Designing a nanobody against a bacterial antitoxin

The target is the antidote component of a bacterial toxin-antitoxin system, and the binder is a 119-residue nanobody. The structures and binding effects described here are computed, not measured.

Target: MNNLFSYPFKIRLLSKEEGGGYLISFPDFNECISDGETPEEAIKNGFDALQETIDALYNKGFSIPEPFSGSKSKNKIASEISEN

Starting design: QVQLQESGGGLVQAGGSLRLSCAASGIIFGLILMAWYRQTPGKQRERIAIISDDGIVHYVDSVKGRFTISRDDAKNTMYLQMNSLIPEDTAVYYCNLINREGEDYNFFWGRGTQVTVSS

Numbering is sequential along each chain, without an antibody scheme. Residues belong to the binder unless marked as the target's.

The starting design lays CDR3 across the target's strands: Tyr105 and Phe107 pack against target Leu23 and Ile33, while Asp104 forms a salt bridge with target Arg12. CDR2 meets target Glu31, Glu52 and Lys60. From the framework, Tyr37 hydrogen-bonds to target Asp35, Arg47 to the backbone of target Ile33, and Trp109 to that of target Glu18. Each trial alters the parent sequence, the best design so far, which stays unless a variant beats it.

Trial 1. Problem: True or false: a variant with Asp53Asn and Asn99Ser would outbind the parent sequence. Solution: False, they are predicted to roughly tie. Asn53 removes a CDR2 negative charge near target Glu31 but only grazes that residue, and CDR3 position 99 has no lasting contact either way. The pose shifts, trading some CDR3 contacts for Arg47 contacts with target Ser34.

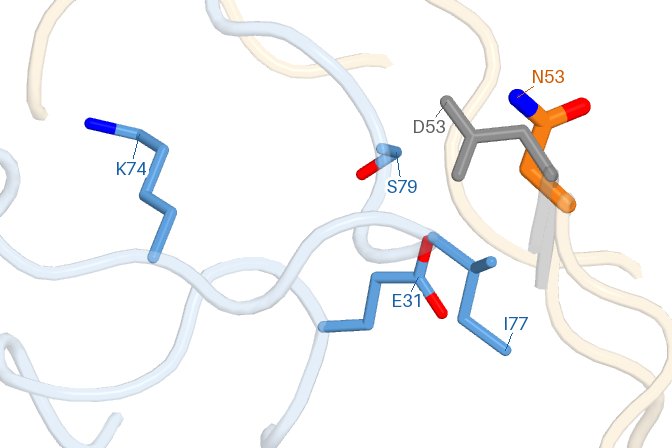
Asp53Asn near target Glu31, with the old side chain gray, the new one orange and target residues blue. Throughout, dashed lines are the polar contacts of just the one model drawn; a bond that most other predictions lack is treated as absent in the text.

Trial 2. Problem: If the parent sequence acquires Ser52Thr, Asp53Ser, His58Ile and Tyr105His, which way does binding move? Solution: It is predicted to stay about level. Ser53 gains hydrogen bonding to target Glu31, but Thr52 and Ile58 merely pack where their predecessors hydrogen-bonded. The smaller His105 loses target Leu23, Ser25 and Asn30. Gains and losses may cancel.

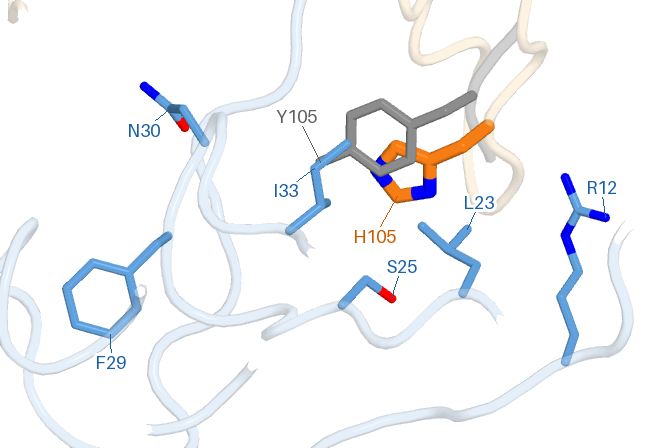
Tyr105His with target Arg12, Leu23, Ser25 and Ile33.

Trial 3. Problem: Could Phe29Tyr with Phe107Gly weaken the interaction? Solution: Yes, the predicted loss is large, and no reliable pose emerges. Phe29 in CDR1 only brushes the target, whereas Phe107 covers target Leu14, Leu23 and Ile33. Stripping the ring from that hydrophobic patch is the likelier cause, though it is not tested alone.

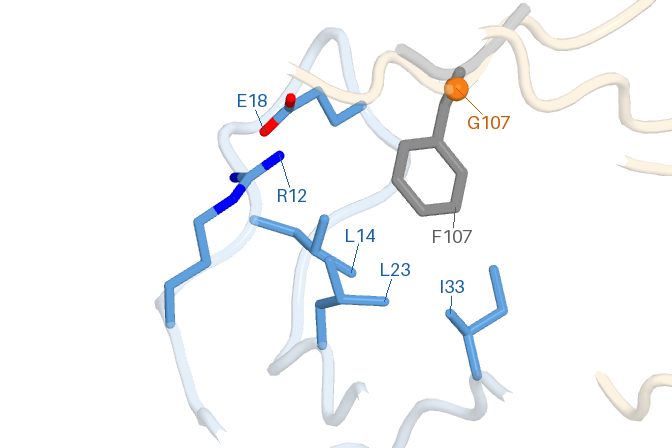
Phe107Gly, laid onto the earlier pose, with target Leu14, Leu23 and Ile33.

Trial 4. Problem: Does the His58Tyr variant retain less affinity than the parent sequence? Solution: Yes, it is predicted to retain less. His58 in CDR2 packs against and hydrogen-bonds to target Glu52, on a helix. The longer tyrosine may not preserve that bond, but its pose is too uncertain to tell.

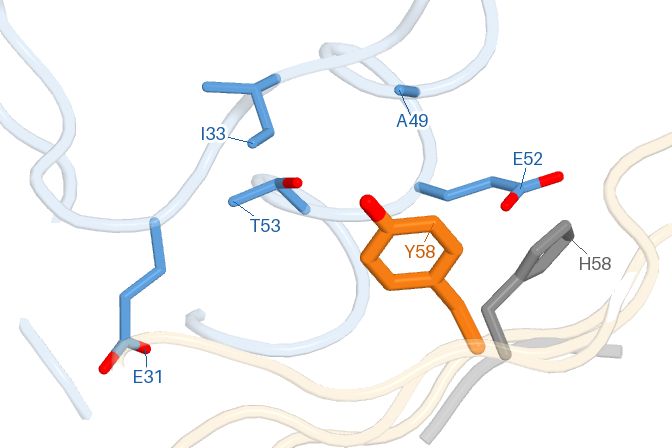
His58Tyr with target Ala49, Glu52 and Thr53.

Trial 5. Problem: True or false: Ser52Thr, Asp53Ser, His58Tyr and Ile98Val together would outperform the parent sequence. Solution: True, binding is predicted to improve, and this becomes the parent sequence. Thr52 and Ser53 both hydrogen-bond to target Glu31, plausibly a better match than a repelling aspartate. In a shifted pose, Tyr58 packs against target Glu52, and Val98 in CDR3 keeps target Ile33. Since His58Tyr lost alone, its effect may depend on its companions.

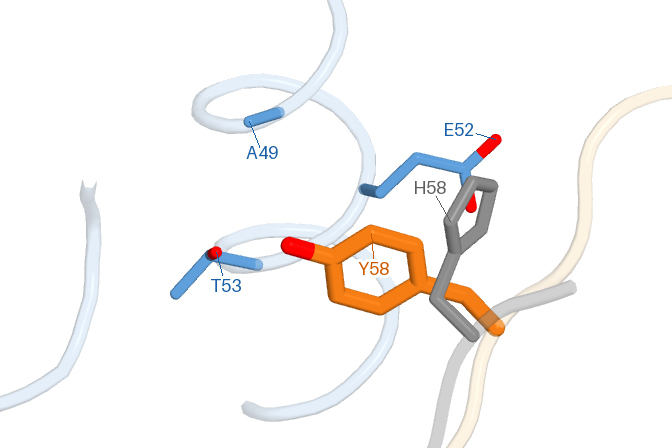
His58Tyr beside target Ala49, Glu52 and Thr53.

Trial 6. Problem: Given Thr52Ser, Ile56Val, Asp104Ala and Tyr105Lys, which way does binding move? Solution: Sharply downward in the prediction, with no dependable pose. The CDR2 changes trim side chains resting on target Glu31, Ala56 and Lys60. Alanine cannot pair with target Arg12, and lysine brings a like charge near it while removing an aromatic ring. Any of these could contribute.

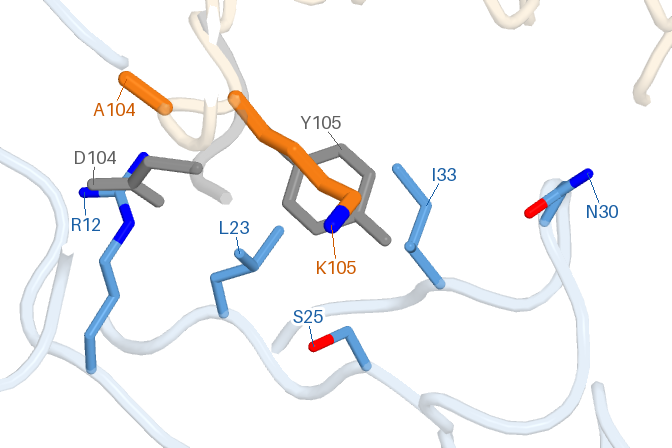
Tyr105Lys and Asp104Ala with target Arg12, Leu23 and Ile33.

Trial 7. Problem: Could Ser53Lys with Asp104Gln weaken the interaction? Solution: Yes, weaker binding is predicted. Despite its opposite charge, Lys53 makes no lasting contact with target Glu31, so the serine's hydrogen bond is lost. Neutral Gln104 gives up the salt bridge to target Arg12 and rests against target Glu18. A new bridge from Lys64 to target Glu52 apparently cannot compensate.

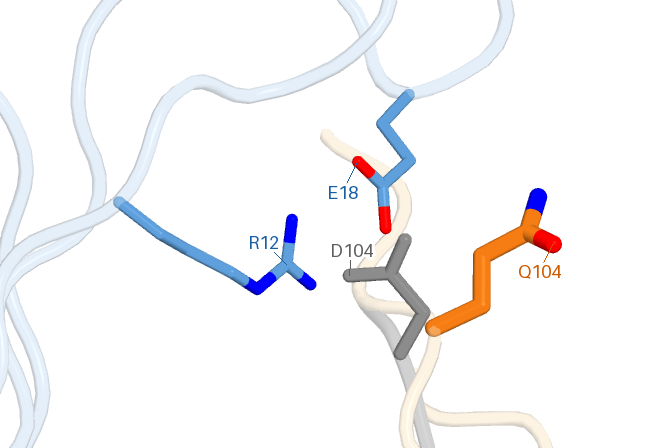
Asp104Gln with target Arg12 and Glu18, the old binder laid onto the new pose.

Trial 8. Problem: Does a variant with Tyr58Phe and Tyr105His retain less affinity? Solution: Yes, its computed affinity is lower. Phe58 keeps target Glu52 and adds target Ala56, while His105 keeps most of the tyrosine's contacts but loses target Ser25. The smaller ring may cover the strands less well, although it appeared in a tie in trial 2.

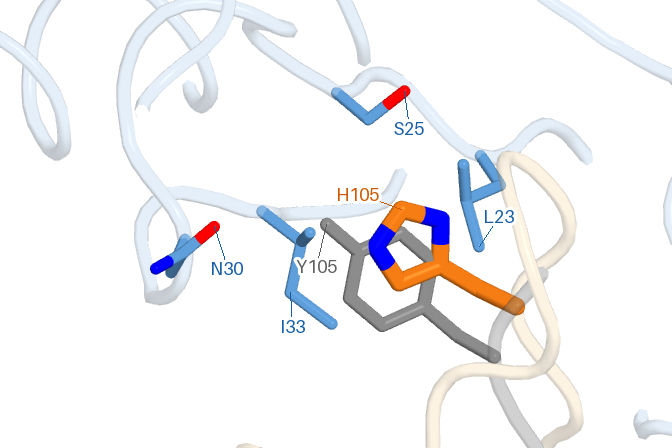
Tyr105His with target Leu23, Ser25 and Ile33.

Trial 9. Problem: True or false: the Arg100Gln variant would outperform the parent sequence. Solution: False, it is predicted to bind far worse and has no trustworthy pose. Arg100 in CDR3 only skims target Asn30, so the contacts do not explain the drop.

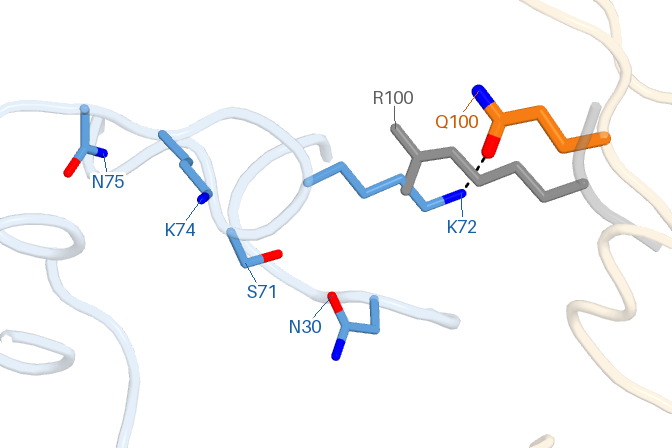
Arg100Gln with target Asn30 and Ser71.

Trial 10. Problem: If the parent sequence acquires Ile32Tyr, Leu33Ile, Gly102Leu and Glu103Trp, where does binding go? Solution: Downward, by prediction. In CDR1, Tyr32 loses the isoleucine's packing against target Glu31, though position 33 picks that residue up. CDR3 positions 102 and 103 stay out of contact, so their added bulk seems wasted. Thr52 also loses its hydrogen bond to target Glu31.

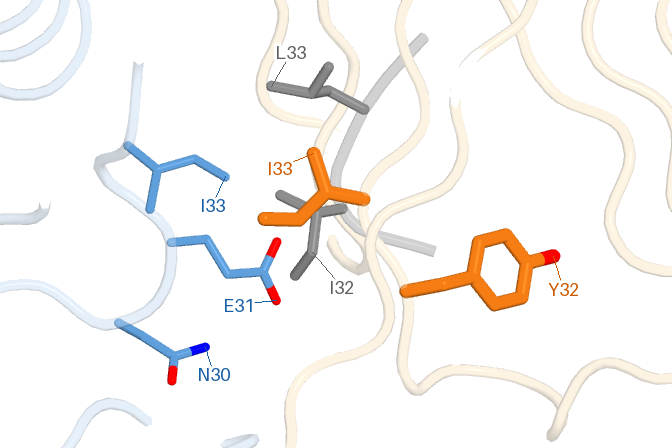
Leu33Ile and Ile32Tyr with target Asn30, Glu31 and Ile33.

Trial 11. Problem: Could Ile32Val with Phe107Leu weaken the interaction? Solution: Unlikely; they are predicted to strengthen it, and both are carried forward. Leu107 leaves target Glu18 but still covers target Leu14 and Leu23, suggesting that a nonaromatic hydrophobic group suffices. Val32 draws back from target Glu31 as Leu31 and Leu33 settle against it. Neither change can be credited alone.

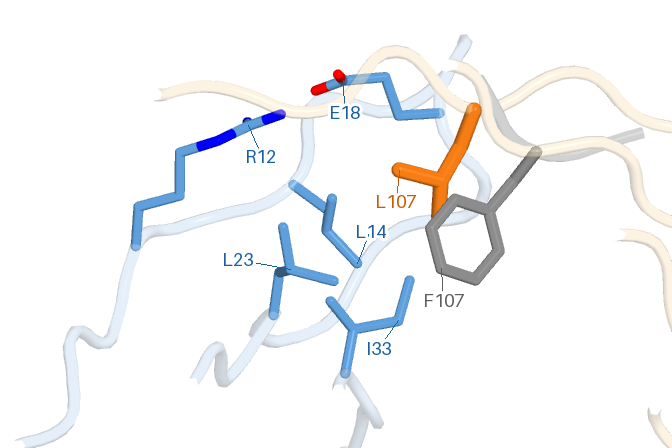
Phe107Leu with target Leu14, Glu18 and Leu23.

Trial 12. Problem: Does the Asp54Ser variant retain less affinity? Solution: No, it is predicted to hold more, and it becomes the parent sequence. Asp54 places a CDR2 negative charge beside target Glu31, whereas serine hydrogen-bonds to it through both backbone and side chain. Thr52 regains the bond it lost in trial 11. Exchanging repulsion for hydrogen bonding probably explains the gain.

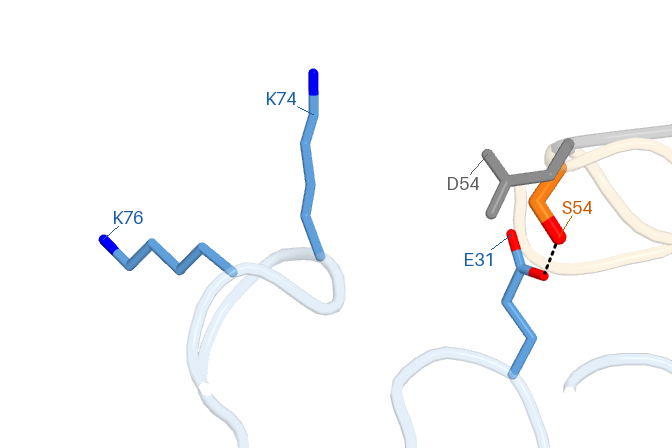
Asp54Ser with target Glu31, Lys74 and Lys76.

Trial 13. Problem: True or false: Arg100Gln with Asp104Phe would outperform the parent sequence. Solution: False, predicted binding falls steeply and the pose is unresolved. The changes remove an arginine that now hydrogen-bonds to target Ser71 and the aspartate paired with target Arg12. Phenylalanine cannot form that salt bridge, but either loss could matter.

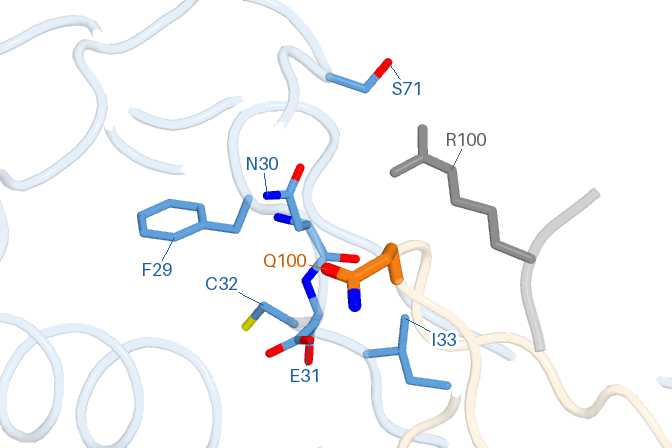
Arg100Gln, laid onto the earlier pose, with target Asn30, Glu31 and Ser71.

Trial 14. Problem: Given Arg100Gln and Asn106Asp, which way does binding move? Solution: Hardly at all, by prediction. In a shifted pose, Gln100 exchanges target Ser71 for hydrogen bonds to target Asn30 and the target Glu31 backbone, while CDR2 loses some bonding. Asp106 in CDR3 sits near the like-charged target Glu18. Arginine at 100 thus appears dispensable in some settings, despite trial 9.

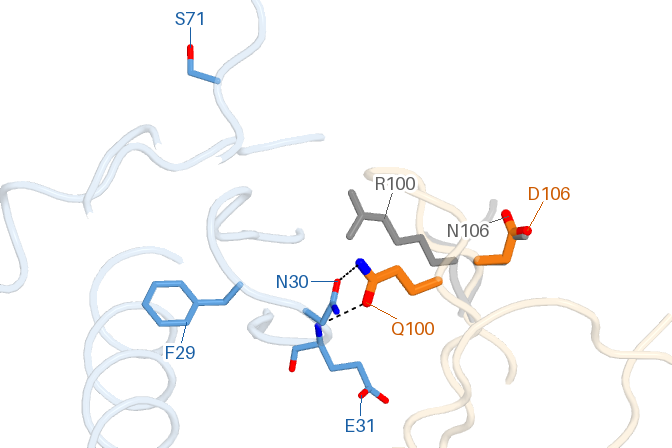
Arg100Gln and Asn106Asp, with target Asn30, Glu31 and Ser71.

Trial 15. Problem: Could Ser53Arg, Ser54Asn, Gly55Arg and Glu103Val weaken the interaction? Solution: Yes, the computed loss is large. Arg53 forms a salt bridge with target Glu31, but Asn54 scarcely reaches it, and Arg55 and Val103 find no stable partner. The bridge seems a poor substitute for the serines' hydrogen bonds.

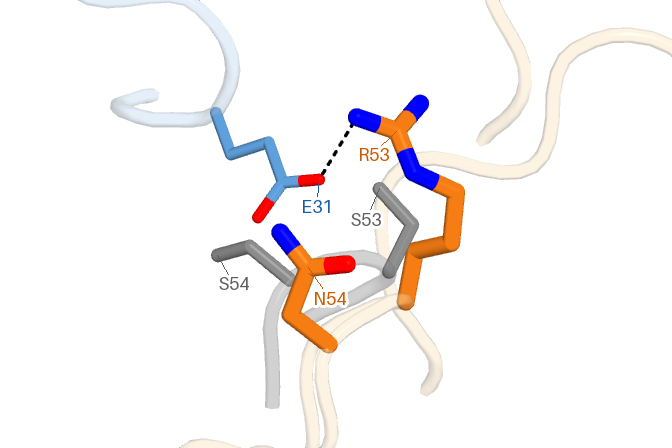
Ser53Arg and Ser54Asn with target Glu31.

Trial 16. Problem: Does the Gly55Lys variant retain less affinity? Solution: No, its predicted affinity is about the same. Gly55 in CDR2 only brushes target Lys60, and the lysine makes no lasting contact, which may be why its charge is tolerated.

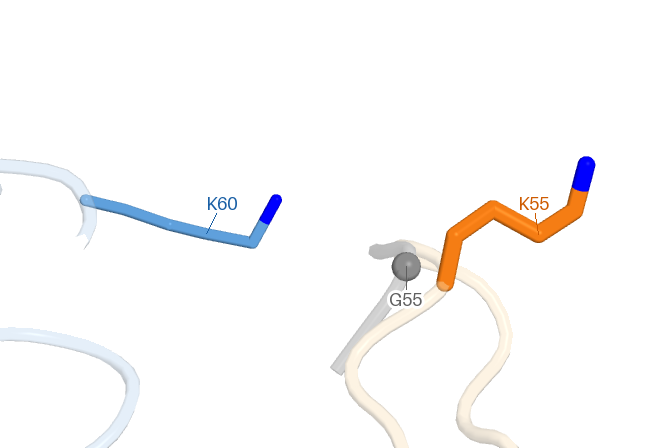
Gly55Lys near target Lys60.

Trial 17. Problem: True or false: Val98Asn, Arg100Phe, Asp104Ala and Tyr105Phe together would outperform the parent sequence. Solution: False, predicted binding is far poorer, with no credible pose. Asn98 puts a polar group where valine meets target Ile33, Phe100 and Ala104 cannot keep the bonds to target Ser71 and Arg12, and Phe105 drops a hydroxyl. Their separate effects are unknown.

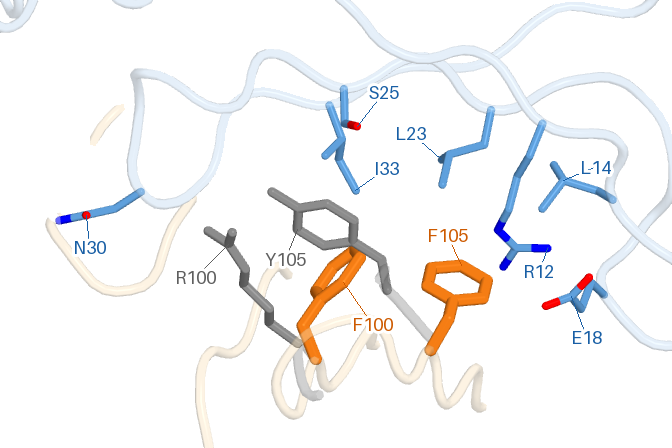
Tyr105Phe and Arg100Phe with target Arg12, Leu23, Asn30 and Ile33.

Trial 18. Problem: If the parent sequence acquires Asn99Ile, where does binding go? Solution: It is expected to stay roughly flat. Like asparagine and serine, isoleucine at this CDR3 position never settles against the target, so its hydrophobicity probably has nothing to act on.

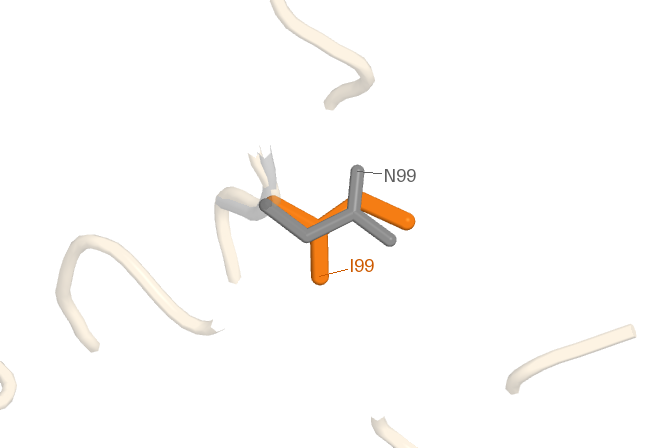
Asn99Ile, with no target residue close enough to draw.

Trial 19. Problem: Could Asn106Asp alone weaken the interaction? Solution: Unlikely; predicted binding stays similar. Asn106 has no regular partner, and the aspartate brings a like charge toward target Glu18, perhaps too loosely to matter.

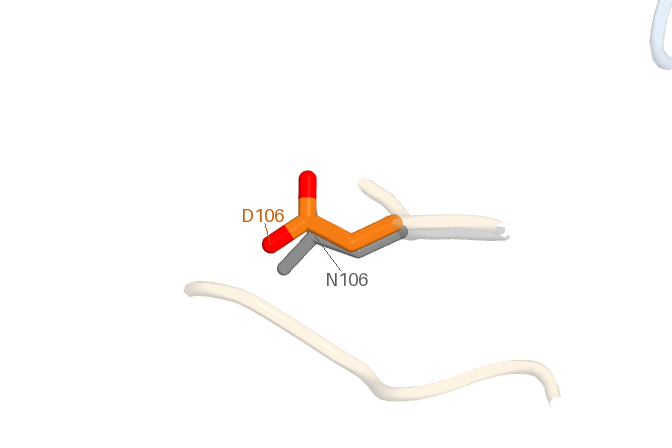
Asn106Asp, with no target residue near enough to show.

The best design comes from trial 12 and carries Ile32Val, Ser52Thr, Asp53Ser, Asp54Ser, His58Tyr, Ile98Val and Phe107Leu. It is predicted to bind far better than the start, with moderate confidence in the modelled interface.

Final design: QVQLQESGGGLVQAGGSLRLSCAASGIIFGLVLMAWYRQTPGKQRERIAIITSSGIVYYVDSVKGRFTISRDDAKNTMYLQMNSLIPEDTAVYYCNLVNREGEDYNLFWGRGTQVTVSS

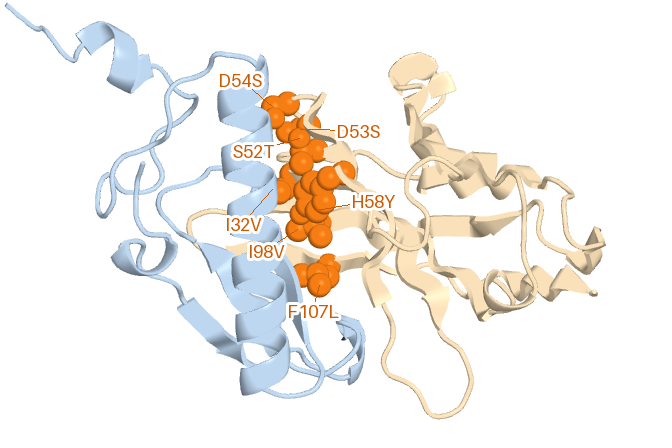
The final complex, target pale blue and binder pale orange, with side chains that differ from the start as orange spheres.

The predictions favor small hydroxyl side chains at CDR2 positions 52 to 54, around target Glu31. The clearest evidence is the isolated change at 54; variants with long basic residues at 53 fare worse. Across the target's strands, they favor hydrophobic cover from Val98, Tyr105 and Leu107, plus Asp104 paired with target Arg12. Every variant lacking that aspartate loses, though always alongside other changes.

Ile56 and Tyr58 rest on the target's helix, while framework Tyr37, Arg45, Arg47 and Trp109 make polar contacts that no trial tests. Positions 55, 99 and 106 tolerate the substitutions tried, without gain. The predictions discourage acidic residues beside target Glu31, stripping the side chain at 107, and replacing Arg100, whose role depends on the surrounding sequence.